# A minibinder against a DUF59 domain-containing protein

The binder covers a surface of loops and short helical stretches on a DUF59 domain-containing protein from the Terrabacteria group. One target loop sets acidic side chains beside aliphatic ones, another carries threonines and a cysteine, and the C-terminal region supplies a largely hydrophobic patch. The 82-residue minibinder meets this surface with helix 1, helix 3 and the loop leading into helix 3. All structures and outcomes here are computed rather than measured, so every effect on binding is a prediction.

Target sequence: MSDQERIKEEVTEALKAVDDPELGIDIINLGLVYEIGVAESGDVHIEYSLTTMGCPIGPMIEEQMRSVLAPIEGIGEITAELVFSPSWTPEKMTPLAKSALGFV

Starting binder: SSPAQRAARRRLRVFRDRVRQLRAIVRANPEMTEAEIDALADYIVEEVRREHPEFSEHALELLRMLLQALGKQLLEELRAAQ

Predicted complex (target, then binder):
Amino acid sequence: MSDQERIKEEVTEALKAVDDPELGIDIINLGLVYEIGVAESGDVHIEYSLTTMGCPIGPMIEEQMRSVLAPIEGIGEITAELVFSPSWTPEKMTPLAKSALGFV
Amino acid sequence: SSPAQRAARRRLRVFRDRVRQLRAIVRANPEMTEAEIDALADYIVEEVRREHPEFSEHALELLRMLLQALGKQLLEELRAAQ
Repeated sequence: MSDQERIKEEVTEALKAVDDPELGIDIINLGLVYEIGVAESGDVHIEYSLTTMGCPIGPMIEEQMRSVLAPIEGIGEITAELVFSPSWTPEKMTPLAKSALGFV
Repeated sequence: SSPAQRAARRRLRVFRDRVRQLRAIVRANPEMTEAEIDALADYIVEEVRREHPEFSEHALELLRMLLQALGKQLLEELRAAQ
């Protein structure tokens, strides 16, 4: 497994500690993380979304991402970009998140 | 658990109760249109807004989208079973 593949797996797992502060469901299971890119340098770029533009929880989520990712061995610069294309939909949620919300 | 975690669990219970409410109404009314599903979701979200003022617009919009998707999926399933 390459260092980039290892870092991507560790980032994905660590982001499960970043919760939507209102619902207590993590951003991975809610389907809010659209892309995780890892460069050969160990630099990490994350694309994520929210349900509405201008939501004040974005900066809080970005700070939590940096906090949980910083300890990862070999990680470089961490950037996060809030995007709204494509729009988030409930189908992006994992079965775990759907179950937590009563979707079955 | 922390006070924040307890508050989040309470909000999740509200979500689940509203999902159950929508599911029951759609199952009782399989002739509903997608536009009527959207109106039902709006109605339920406005009930939640009044009854639970602690919800942000982010959470209410998430709930609206969940109810719309669930209602349309249930309607398709009910019609396919006939």

Each variant is built on the reference, the best design so far, and compared with it. The starting binder is the first reference.

## The binding faces of helices 1 and 3

R13E/M65A/A69Y is predicted to be harmless but no better, leaving the reference unchanged. On helix 3, M65 lies against target T51, W88 and P90, whereas alanine reaches only P90. Tyrosine at 69 keeps that position's contact with target P90 and adds E91 and F103. Binder position 13 has no lasting contact with either side chain. The loss at 65 and gain at 69 may cancel.

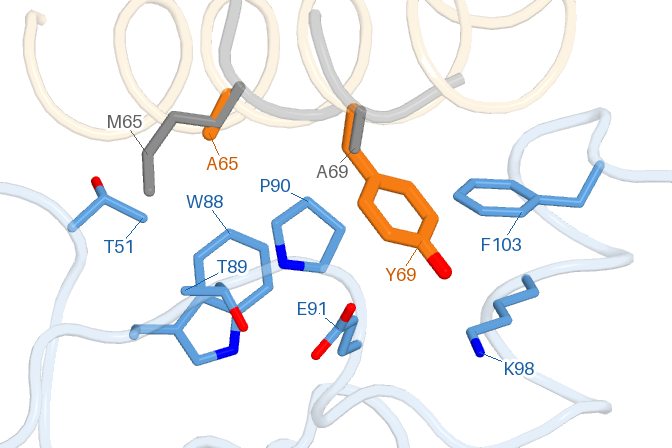
A69Y and M65A near target T51, W88, P90, E91 and F103, with old side chains gray, new ones orange and target residues blue. The close-ups each come from a single predicted structure, whose polar contacts are dashed; the text goes by what most predictions agree on, which may be fewer bonds.

R23W/S56H/H58F is far inferior by the score. Binder R23 hydrogen-bonds to the backbone of target G102 and F103, while tryptophan merely rests against F103. Phenylalanine occupies the site of binder H58 without its side-chain hydrogen bonds to target D20 and T51, and histidine at 56 loses the serine's side-chain bond to target E22. Lost polar contacts plausibly explain the drop, though no single substitution can be blamed.

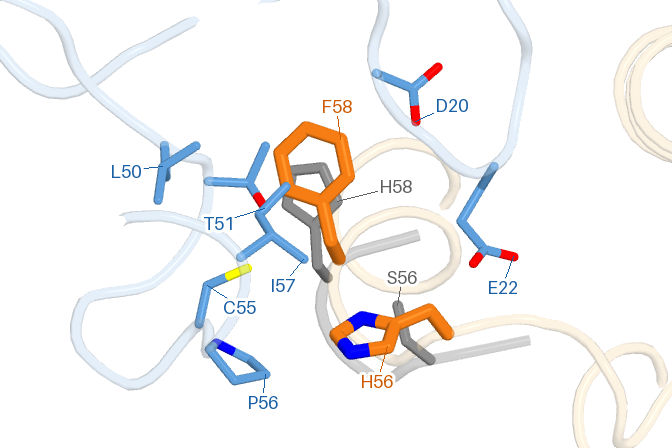
H58F and S56H with target D20, E22, L50, T51, C55 and I57.

L62Y/L66Q is computed to be strongly unfavorable. In the reference, these helix 3 leucines cover target L23, T51, W88, P90 and M93. The variant cannot be placed reliably on the target, so its contacts are unknown. A bulky phenol and a polar amide together may suit this mostly nonpolar patch poorly.

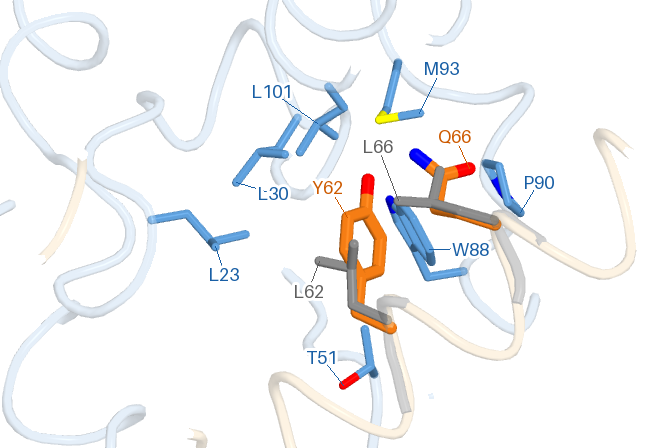
L62Y and L66Q overlaid on the reference pose, near target L23, T51, W88, P90 and M93.

F15E/L62A is predicted to impair binding. Glutamate at 15 on helix 1 keeps target L23 but loses L101, and alanine at 62 gives up target T51 and W88. Binder R11 also lets go of target E22. Reduced hydrophobic coverage and a charge placed beside leucine are both likely costs.

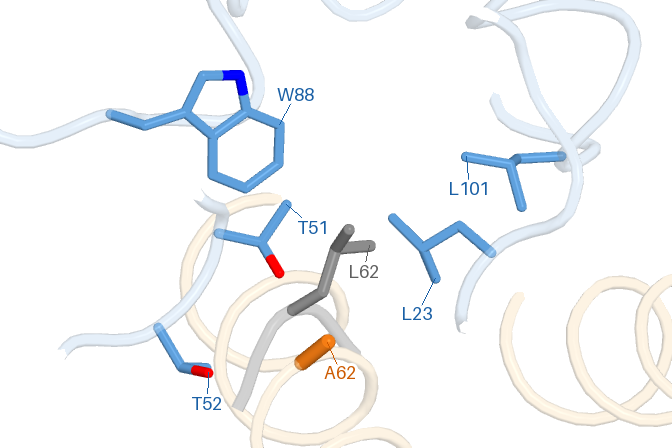
L62A among target L23, T51, W88 and L101.

R16H/R23N, on helix 1, is inferior by the score. Histidine at 16 keeps the hydrogen bond to the backbone of target A100 and adds one to G102. Asparagine at 23, however, loses the arginine's bonds to target G102 and F103, and binder L12 parts from target L101. The shorter reach at 23 is a plausible cause.

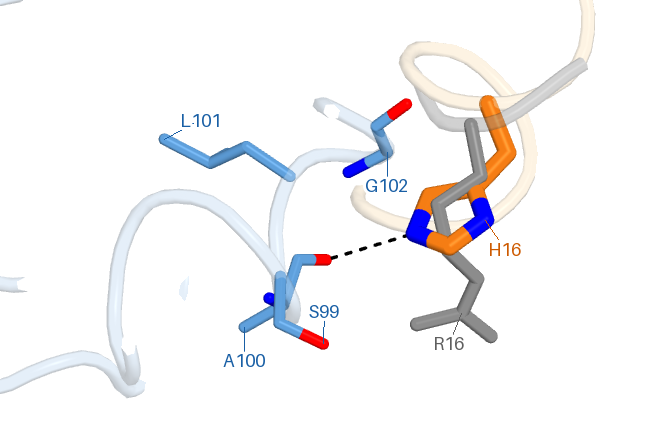
R16H beside target A100, L101 and G102.

A59Y/L66I is computed to be neutral and is not kept. Tyrosine at 59 leans on target E22 and L23, where alanine only grazes E22. Isoleucine at 66 retains target P90 and M93 and adds F103. These helix 3 gains may be offset on helix 1, where A8 and L12 lose target L23.

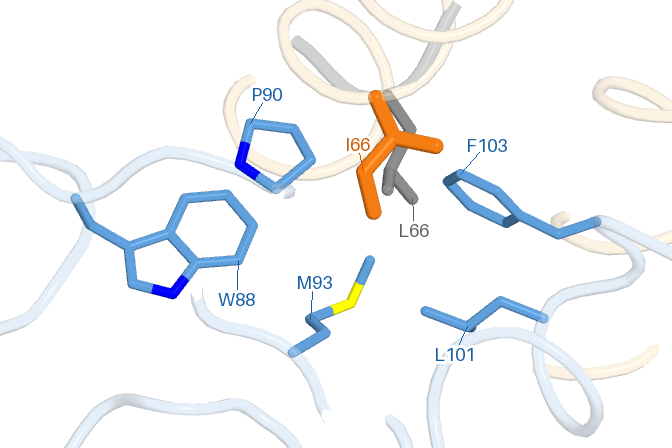
L66I with target P90, M93 and F103.

F15I/L66Y is predicted to be harmful. Isoleucine at 15 scarcely reaches target L23 and L101, which phenylalanine covers. Tyrosine at 66 trades target P90 and M93 for W88, L101 and F103, while binder L12 loses target I25 and L101. The pair seems to loosen the hydrophobic seating of helix 1.

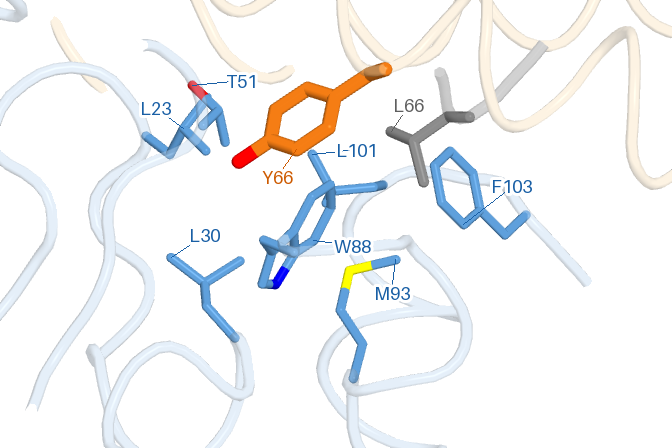
L66Y among target W88, M93, L101 and F103.

R16K/L62F ties with the reference by the score and is set aside. Lysine stays along target A100 to G102 but lacks the arginine's hydrogen bond. Phenylalanine keeps the leucine's partners and adds target L101, while binder A8 and L12 lose target L23. Position 62 can evidently accommodate a ring, at least in this pairing.

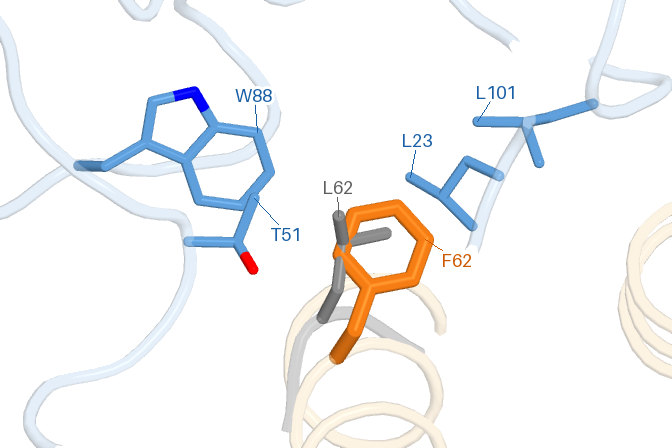
L62F with target L23, T51, W88 and L101.

## Along the target's acidic and threonine loops

A8R/A59S leaves predicted binding about the same, so the starting binder remains the reference. Arginine at 8 touches target L23 just as alanine does. Serine at 59 gains a hydrogen bond to target E22, while binder L62 loses target L23. A surface hydrogen bond competes with water, which may limit its value.

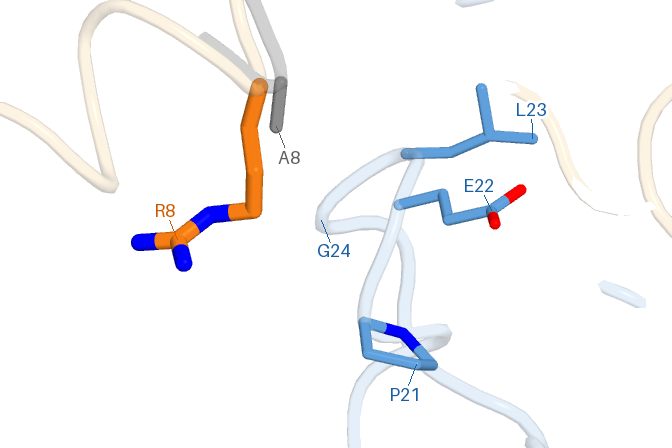
A8R beside target P21, E22, L23 and G24.

F15M/H58Q is predicted to improve binding and becomes the reference. Methionine at 15 keeps target L23 but not L101. Glutamine at 58 gives up the histidine's hydrogen bonds to target D20 and T51 and only brushes T52. Elsewhere, binder R11 gains a salt bridge with target E22, and binder V19 meets target G102 and F103. The local losses do not explain the improvement, although a resettling of helix 1 might.

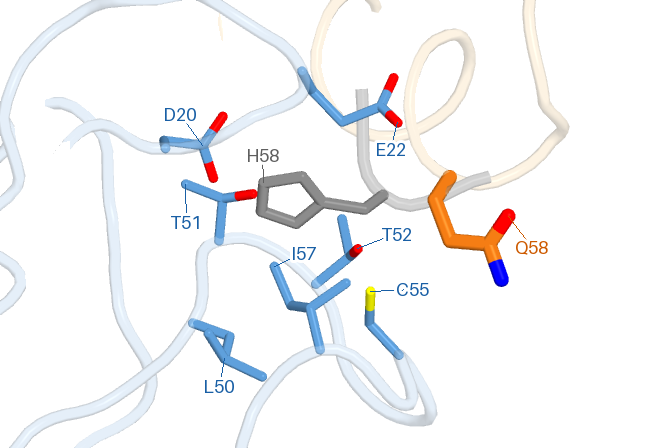
H58Q near target D20, T51, T52 and C55.

A59L/L62T is superior by the score, and both substitutions are carried forward. Leucine at 59 lies against target E22 and L23, extending well beyond the alanine. Threonine at 62 relinquishes target L23 and W88 but hydrogen-bonds to T51, and binder R11 loses its salt bridge. The substitutions may be complementary, with 59 taking over nonpolar coverage as 62 gains a polar partner.

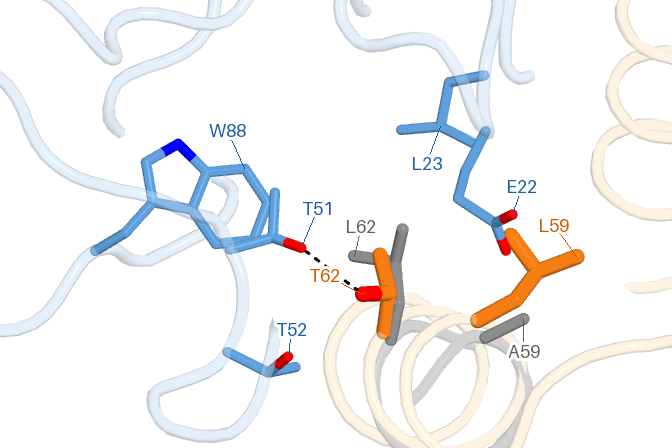
L62T and A59L with target E22, L23, T51 and W88.

## Across the cysteine loop and the hydrophobic patch

Q58H/L70G/Q73E is computed to be favorable and becomes the new reference. Glutamine at 58 by now touches target C55. Histidine keeps that contact and hydrogen-bonds to the backbone of target G54, a different arrangement from its starting one. Glycine at 70 largely withdraws from target F103. Where glutamine at 73 has no stable partner, glutamate contacts target F103 and forms a salt bridge with K98, despite the like charge of nearby target E91. Either new polar link could contribute, and their effects are not separated.

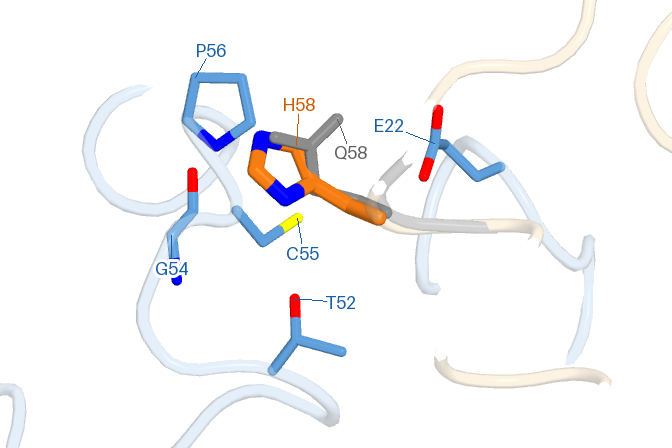
Q58H beside target G54, C55 and P56.

L12A/R16M is predicted to be harmless, with no gain to carry forward. Alanine at 12 loses the leucine's contact with target I25 and hardly reaches L101. Methionine at 16 covers target A100 and L101, as arginine does, and adds G102. Either the leucine matters little here or the methionine compensates.

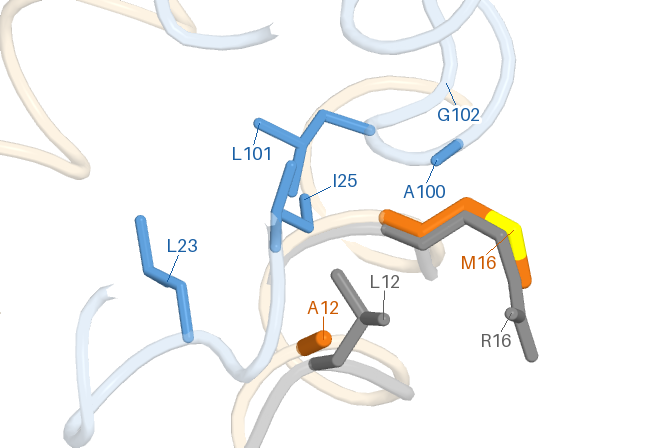
R16M and L12A with target L23, I25, A100, L101 and G102.

M15Y/E61H/E73L is computed to be unfavorable. Tyrosine at 15 adds target L101, and histidine at 61 keeps target T52. Leucine at 73 touches target E91 and F103 but cannot pair with the charge of K98. That missing salt bridge is a plausible cost, although binder S56 also loses its hydrogen bond to target E22, and binder V19 and T62 lose some packing.

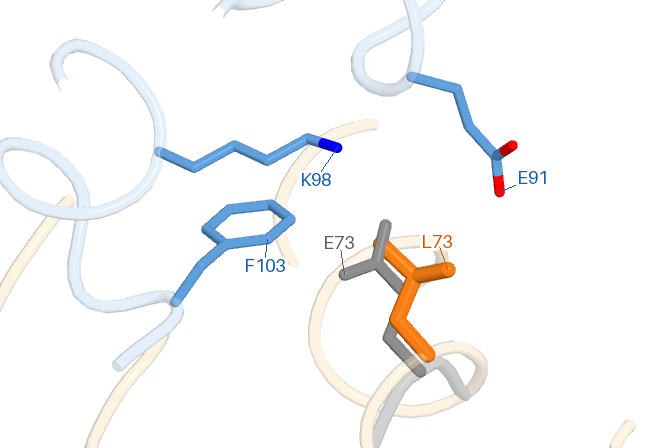
E73L among target E91, K98 and F103.

V19I/H58S is level with the reference by the score and is not adopted. Isoleucine at 19 keeps target L101 and F103 but loses G102, which binder R16 picks up. Serine at 58 stays against target C55 and hydrogen-bonds to E22 in place of G54, so one polar contact may stand in for another.

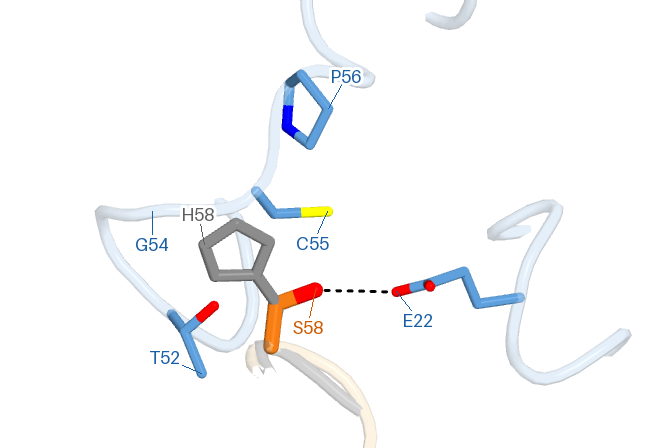
H58S near target E22, G54 and C55.

H58S/L78M makes no appreciable difference to predicted binding, and the reference stands. Serine again bonds to target E22 and touches C55, while neither leucine nor methionine at binder position 78 holds a target contact. With its companion away from the interface, this is cleaner evidence that serine can replace histidine at 58.

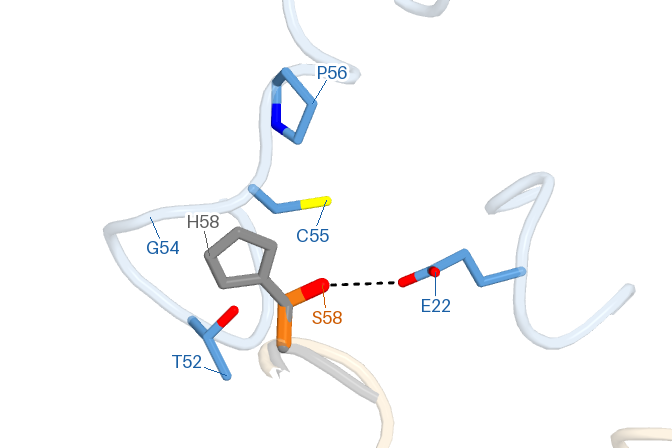
H58S with target E22, T52, G54, C55 and P56.

R16A/S56D is computed to be neutral and is not retained. Alanine at 16 keeps target L101 but loses A100. Aspartate in the binder loop replaces the serine's hydrogen bond to target E22 with a nearby like charge, and binder R23 loses its bond to target G102. These contacts suggest a penalty, so they do not explain the tie.

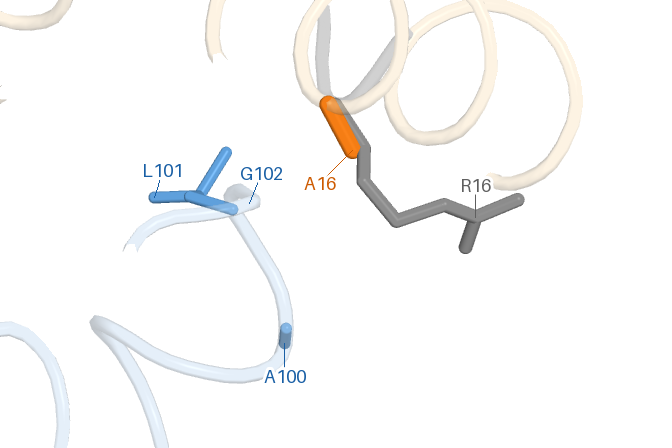
R16A beside target A100, L101 and G102.

R23S/T62S is predicted to impair binding severely. Serine at 23 loses the arginine's hydrogen bonds to the backbone of target G102 and F103, and its packing against F103. Binder R20 and E73 also detach from that stretch. Serine at 62 keeps the bond to target T51 but not the threonine's packing. Position 23 is the likelier cause, since every variant replacing this arginine fares worse, though none changes it alone.

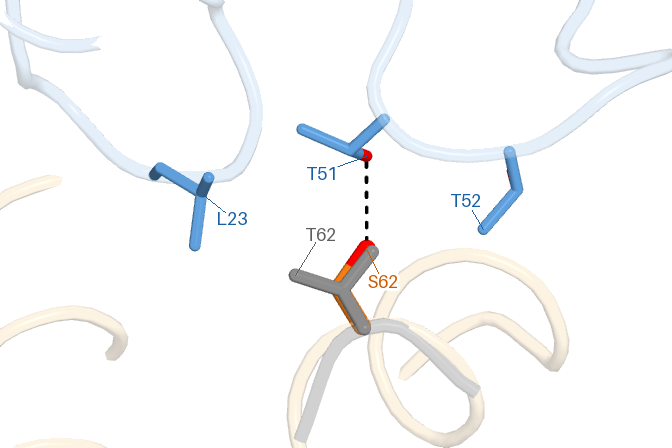
T62S with target L23, T51 and T52.

## The interface as a whole

The best design carries F15M/A59L/L62T/L70G/Q73E, with position 58 back at histidine. It is far superior to the starting binder by the score, and its interface is modelled with confidence.

Best design: SSPAQRAARRRLRVMRDRVRQLRAIVRANPEMTEAEIDALADYIVEEVRREHPEFSEHLLETLRMLLQAGGKELLEELRAAQ

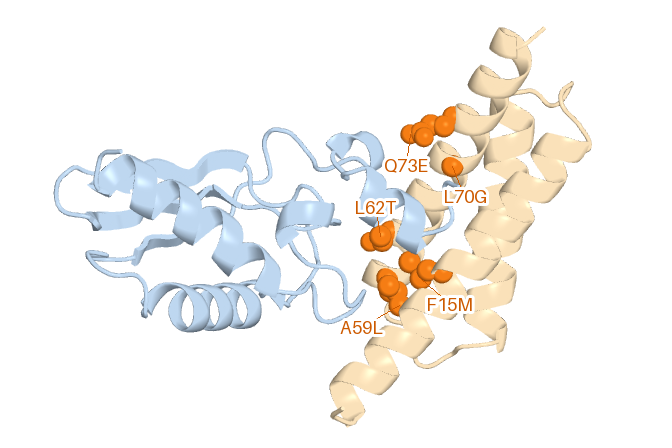
The final complex, with the target pale blue, the binder pale orange and side chains that differ from the start as orange spheres.

On helix 1, the predictions favor arginine at 23, a long hydrogen-bond donor that reaches the backbone of target G102 and F103. Beside it, they accept valine or isoleucine at 19, and they favor designs with methionine at 15 against target L23.

On helix 3, they favor leucine at 59 over target E22 and L23, paired with threonine at 62 bonding to target T51. An aliphatic side chain at 66 suits target P90 and M93, and glutamate at 73 complements target K98. These preferences come from combined substitutions. Binder position 58 accepts histidine or serine, and positions 12 and 16 tolerate alanine in the pairings tried.

The predictions argue against replacing binder R23, and against the combinations that put glutamate, isoleucine or tyrosine at 15, glutamine or tyrosine at 66, or leucine at 73. Overall, they favor moderately sized nonpolar side chains across the middle of the site, with well-placed hydrogen bonds and a salt bridge around them.